The binder covers a two-part surface on a DUF4157 domain-containing protein from Bacteroidota. One part is a helix rich in aromatic and aliphatic side chains. The other is a strand and loop near the amino terminus, where aromatic rings lie beside an arginine.

Target sequence: MIVIVNKYFMRKGFAGITLWPFVILRNKGLKQDPVFLNHERIHYKQQAELLVIPFYIWYFLEFILKYAFYKDPYLTYRNLSFEREAYSHERDLAYCSKRKLWSFTRFLSRKA

Starting binder, an 89-residue minibinder: SREFIRRVIEVLKKLIAYFKRMIKEDRRELKRLRRMLKEAQKKSKSKKNKKRIKLLKYRIRVRKAWLAVDKLMRTVSAIMKAILEKILS

The binder's first helix lies along target Phe60, Ile64 and Ala68, while its second meets target Asn6, Tyr8 and Phe9. Both reach target Arg11. All structures here are computed, and each verdict rests on a prediction of the interface rather than a measured affinity. Each variant is built on, and compared with, the best design so far, called the incumbent.

## Variant 1: R7P

R7P is strongly disfavored by the calculation. Binder Arg7, in the first helix, rests against target Lys71 despite their shared positive charge. With proline there, no reliable complex is predicted. Proline lacks the backbone hydrogen that a helix uses for hydrogen bonding, so distortion may compound the loss of the arginine.

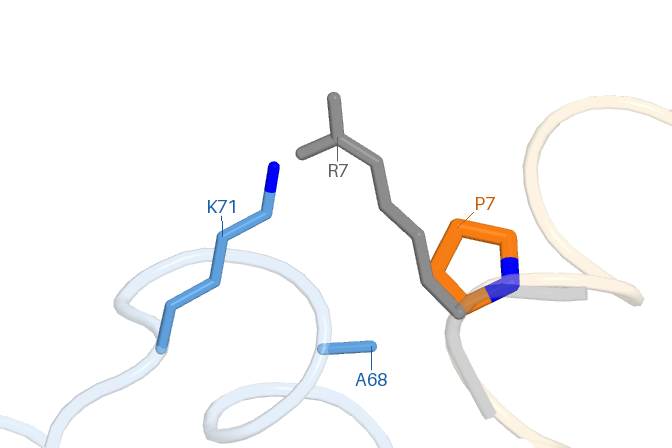
R7P beside target Ala68 and Lys71, with the old side chain gray, the new one orange and target residues blue. In every panel, a dashed line is a polar contact in that particular model; the description keeps to bonds found in a majority of the models.

## Variant 2: M22W

M22W ranks higher and becomes the incumbent. Binder Met22, farther along the first helix, lies against target Arg11, and tryptophan keeps the same partner. Its broad ring probably offers the arginine more surface, and aromatic faces interact well with positive charges.

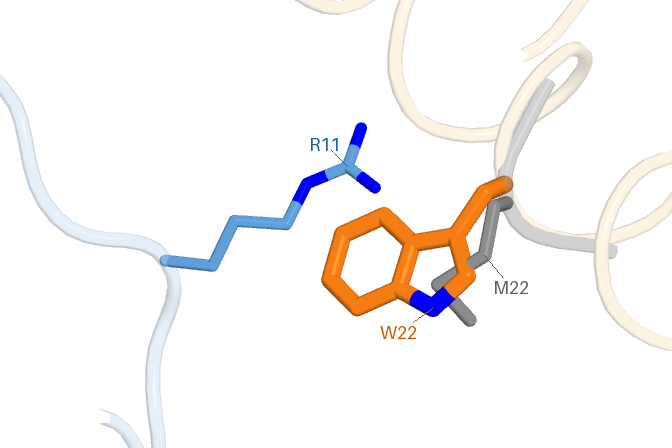
M22W next to target Arg11.

## Variant 3: R7L, V11Y, L12I, W22Y

Together, R7L, V11Y, L12I and W22Y rank far lower. In the incumbent, binder Val11 nestles among target Ile64, Tyr67 and Ala68, and binder Leu12 also meets Ile64. The other two positions contact target Ala68, Lys71 and Arg11. The variant cannot be placed with confidence. Tyrosine may be too large for the valine's niche, but no single replacement can be blamed.

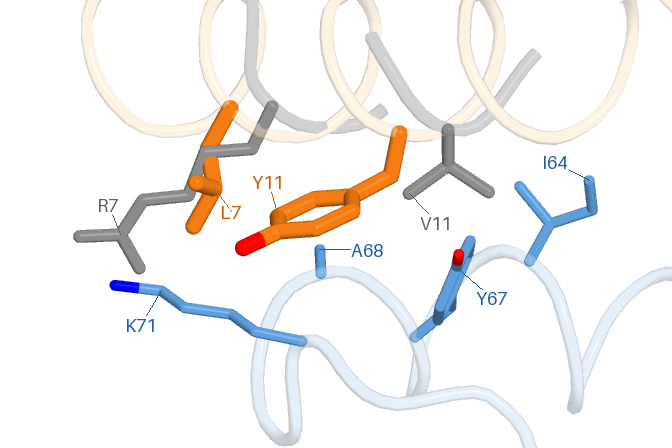
V11Y and R7L with target Ile64, Tyr67, Ala68 and Lys71.

## Variant 4: L15F, S77T

The variant carrying L15F and S77T is predicted to bind more tightly, and both replacements are kept. Binder Leu15 touches target Phe60 and Ile64; phenylalanine retains both and reaches Phe63. In the second helix, binder position 77 only grazes Phe60, before and after. Elsewhere, binder Lys14 gains contact with target Tyr67 and binder Phe19 with Phe60, while binder Met80 leaves Ile64. Fuller coverage of the aromatic patch is a plausible cause, though the two replacements are not tested separately.

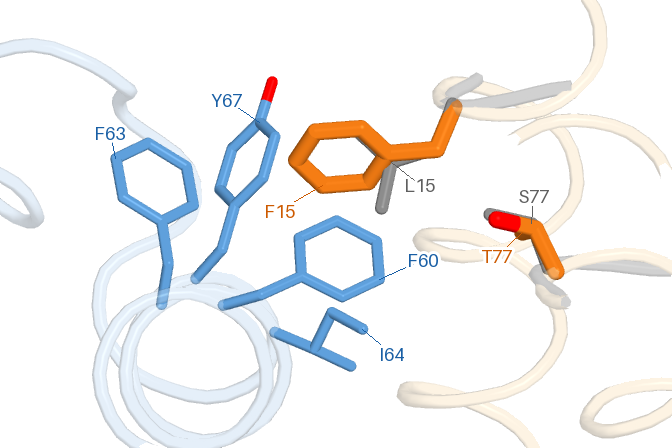
L15F and S77T with target Phe60, Phe63, Ile64 and Tyr67.

## Variant 5: R59K

R59K underperforms in silico. Binder Arg59, in the second helix, leans on target Tyr8, and so does lysine. Since charge and partner are unchanged, the contacts do not explain the loss, although arginine's flat guanidinium group may suit the ring better.

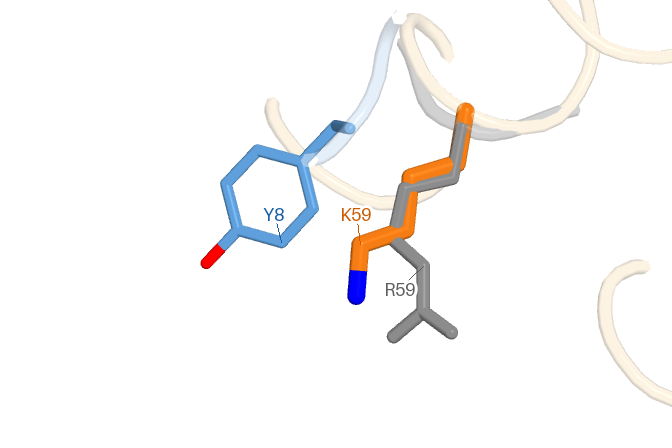
R59K beside target Tyr8.

## Variant 6: L55M

L55M ranks about level with the incumbent, so leucine stays. One turn from Arg59, either side chain at binder position 55 lies against target Tyr8. This contact apparently accepts nonpolar groups of similar size.

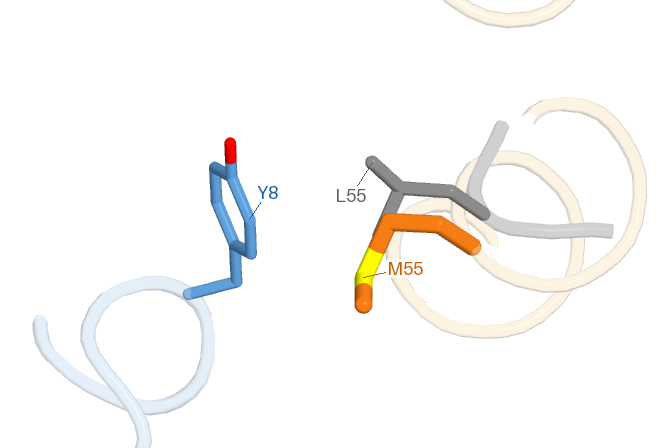
L55M beside target Tyr8.

## Variant 7: W66Q, D70Q

With W66Q and D70Q, the design is predicted to bind much more weakly. Binder Trp66 hydrogen-bonds to the backbone of target Phe9 and rests against target Arg11, while binder Asp70 forms a salt bridge with that arginine. The glutamines scarcely reach these partners, and binder Arg63 now sits near the like charge of Arg11. The second helix seems to lose much of its hold on the loop, though each replacement's share is unknown.

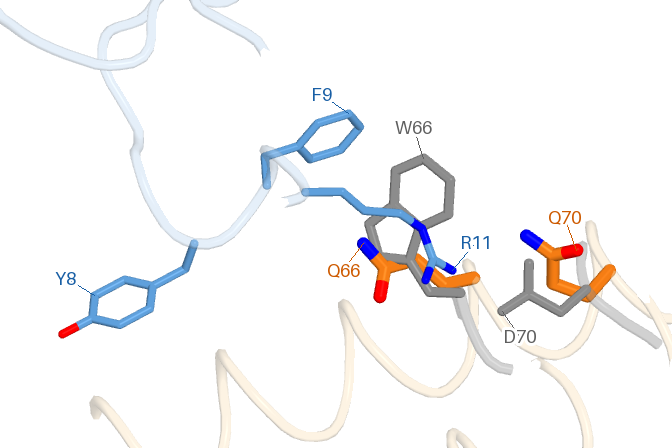
W66Q and D70Q with target Tyr8, Phe9 and Arg11.

## Variant 8: R7W

R7W is disfavored by the calculation. Tryptophan preserves the contact that binder Arg7 makes with target Lys71 and removes the pairing of positive charges. That would ordinarily be expected to help, so the contacts leave this result unexplained.

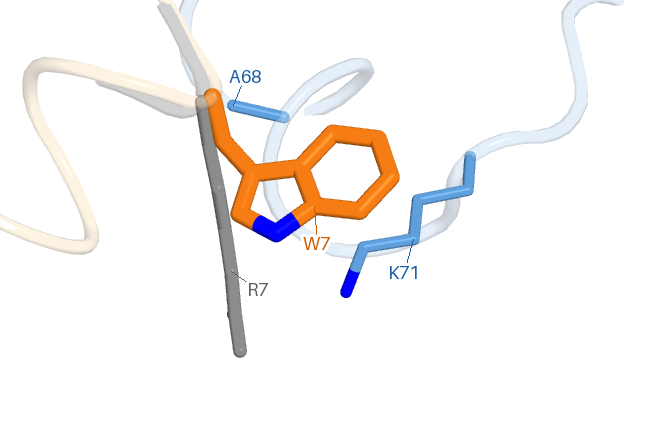
R7W near target Ala68 and Lys71.

## Variant 9: D70E

D70E leaves the ranking essentially unchanged and is not adopted. The longer acid maintains the salt bridge to target Arg11. Binder Glu25 gains another to the same arginine, but binder Arg63 brings a like charge close, and binder Trp66 shifts its packing from Arg11 to target Phe9. These changes may offset one another.

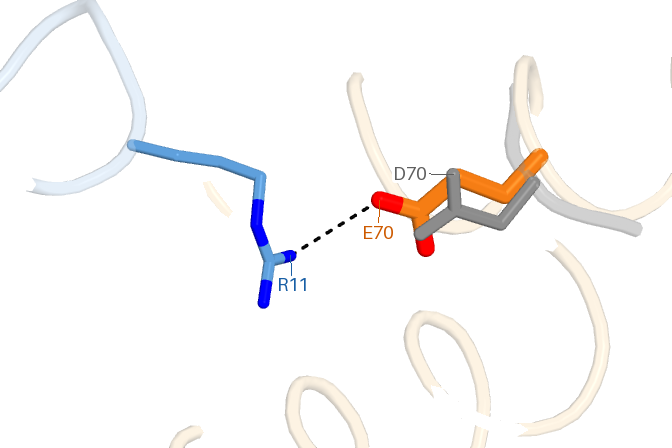
D70E next to target Arg11.

## Variant 10: R7F

R7F ranks far lower. Where binder Arg7 meets target Lys71 in the incumbent, phenylalanine yields no dependable model of the complex. Proline, tryptophan and phenylalanine have each lost to arginine, which suggests that a flexible, polar, helix-friendly residue suits this position despite the neighboring charge.

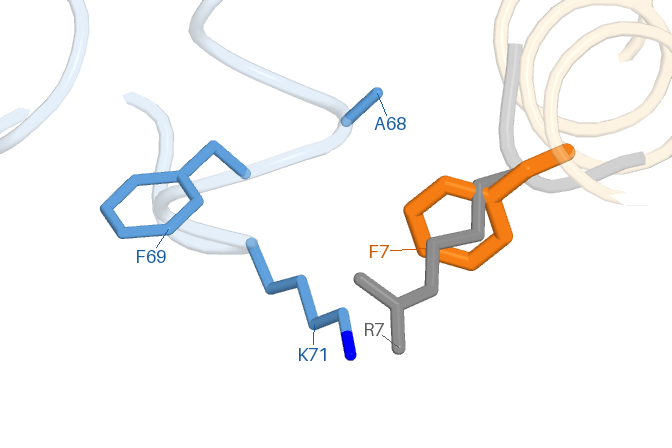
R7F with target Ala68, Phe69 and Lys71.

## Variant 11: V8I, Y18F, R28A, D70W

The combination of V8I, Y18F, R28A and D70W outperforms the incumbent in silico, and all four are carried forward. Binder Val8 only skims the target helix, whereas the larger isoleucine settles against target Leu65. Binder positions 18 and 28 make no persistent target contact in either design.

Binder Trp70 gives up the aspartate's salt bridge and hardly meets target Arg11, but binder Glu25 now pairs with that arginine. Binder Trp22 also gains target Phe14, while binder Trp66 loses its packing against Arg11 and binder Arg63 lies near that charge. The added packing and substitute salt bridge may outweigh the losses, but the credit belongs to the set.

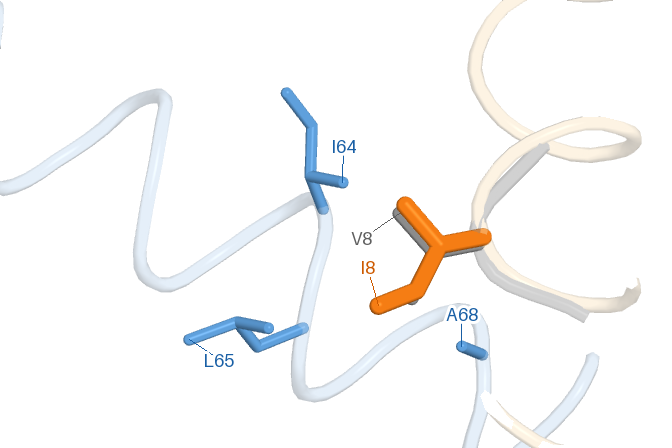
V8I with target Ile64, Leu65 and Ala68.

## Variant 12: F15E, W70Q

Introducing F15E and W70Q gives a design predicted to bind far worse. Binder Phe15 sits among target Phe60, Phe63 and Ile64, whereas binder Trp70 merely brushes target Arg11. No trustworthy arrangement emerges for the variant. The cost of burying a charge in a nonpolar patch makes F15E the likelier cause, although it is not isolated.

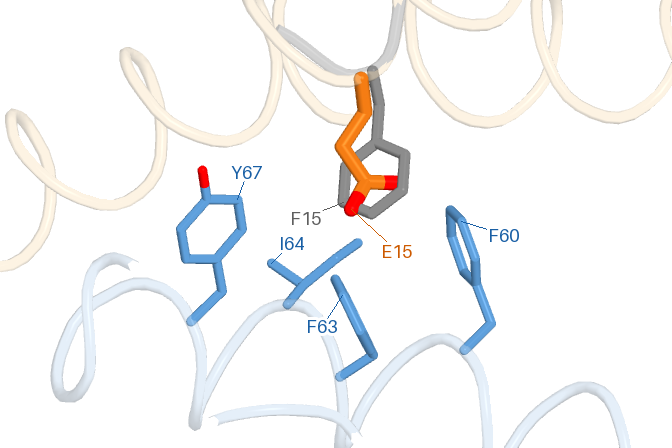
F15E with target Phe60, Phe63, Ile64 and Tyr67.

## Variant 13: F4S

F4S is neither favored nor disfavored, and the incumbent stands. Binder Phe4 touches target Ala68, while serine has no lasting partner. The close approach of charges between binder Arg7 and target Lys71 also disappears. Either the ring at this end of the helix contributes little, or the two changes cancel.

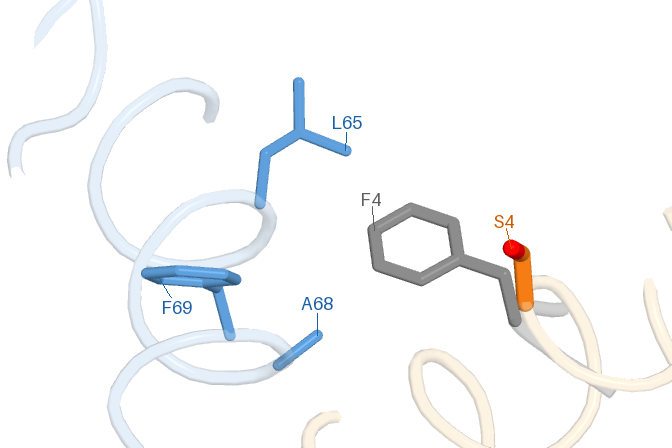
F4S with target Leu65, Ala68 and Phe69.

## Variant 14: F15R, Y58W, R63Y, T77L

The calculation strongly disfavors the set F15R, Y58W, R63Y and T77L. It replaces binder Phe15 on the nonpolar patch, binder Tyr58 with its hydrogen bond to target Asn6, binder Arg63 near target Arg11, and binder Thr77 at the fringe of target Phe60. The variant's placement is too uncertain to reveal new contacts. A charge at position 15 is again suspect, but the other replacements may contribute.

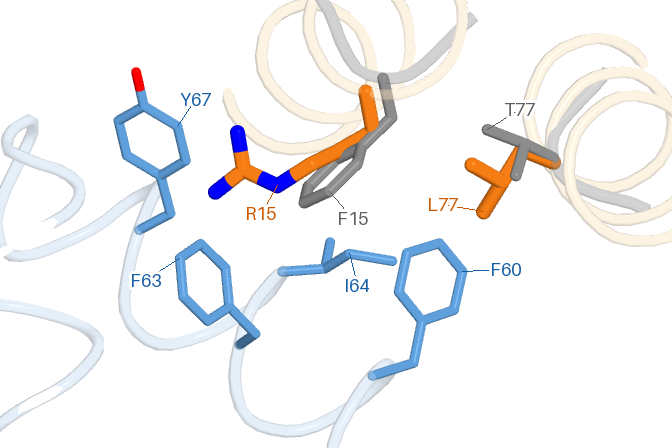
F15R and T77L, with the variant laid onto the incumbent's pose, near target Phe60, Phe63, Ile64 and Tyr67.

## Variant 15: R35K, Y58F

With R35K and Y58F, the design is predicted to bind about equally well, and neither is retained. Binder position 35 has no stable target contact either way. Binder Phe58 loses the tyrosine's hydrogen bond to target Asn6 but still rests against it, and binder Trp66 picks up target Ile17. The hydroxyl therefore appears dispensable in this setting.

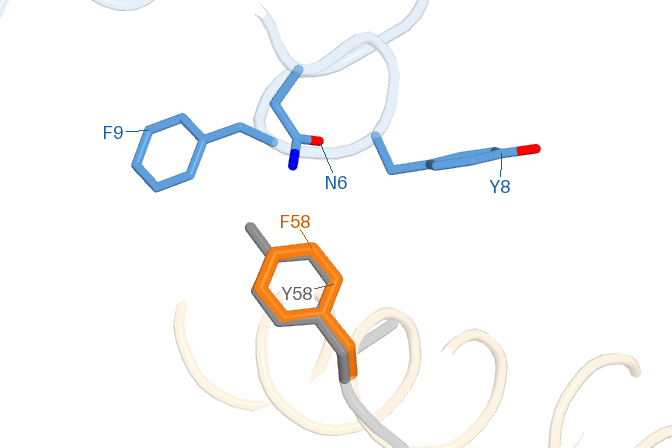
Y58F with target Asn6, Tyr8 and Phe9.

## Variant 16: F4M, F19I

The pair F4M and F19I underperforms by a wide margin in silico. Binder Met4 keeps only a trace of the contact with target Ala68. Binder Ile19 loses the phenylalanine's contact with target Phe60, which binder Met80 now touches. Because position 4 tolerates serine, the loss of the ring at position 19 is the more probable cause.

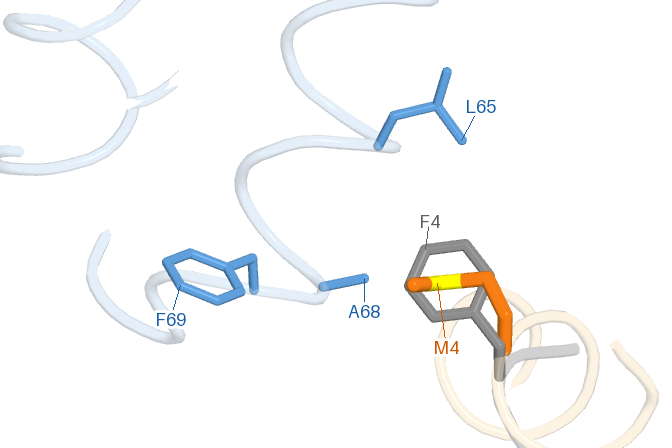
F4M with target Leu65, Ala68 and Phe69.

## The resulting design

Variant 11 is the best design overall and ranks far higher than the start. It carries V8I, L15F, Y18F, M22W, R28A, D70W and S77T, and its interface is predicted with confidence.

Final binder: SREFIRRIIEVLKKFIAFFKRWIKEDRAELKRLRRMLKEAQKKSKSKKNKKRIKLLKYRIRVRKAWLAVWKLMRTVTAIMKAILEKILS

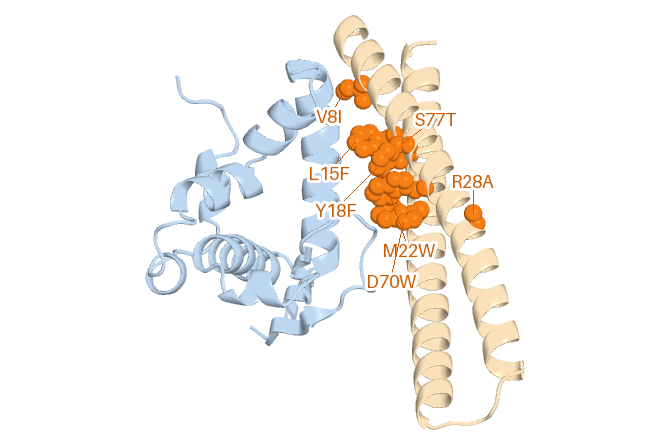
The final complex, with the target pale blue, the binder pale orange and side chains that differ from the start as orange spheres.

## What the target asks of a binder

Against the target helix, the predictions favor a nonpolar face. Phenylalanines at binder positions 15 and 19 together cover target Phe60, Phe63 and Ile64, supported by aliphatic side chains at binder positions 8, 11, 12 and 73.

Around target Arg11, they favor tryptophan at binder position 22, which also makes a backbone hydrogen bond in the final model, and acids at 25 and 26. Binder Trp66 hydrogen-bonds to the target loop's backbone, while an aromatic ring at 58, leucine or methionine at 55, and arginine rather than lysine at 59 suit target Asn6 and Tyr8.

The predictions disfavor proline or aromatic rings in place of binder Arg7. Less certainly, because the evidence comes from combined replacements, they argue against a charge at binder position 15, a bulky ring at 11, loss of the ring at 19, and glutamines at both 66 and 70.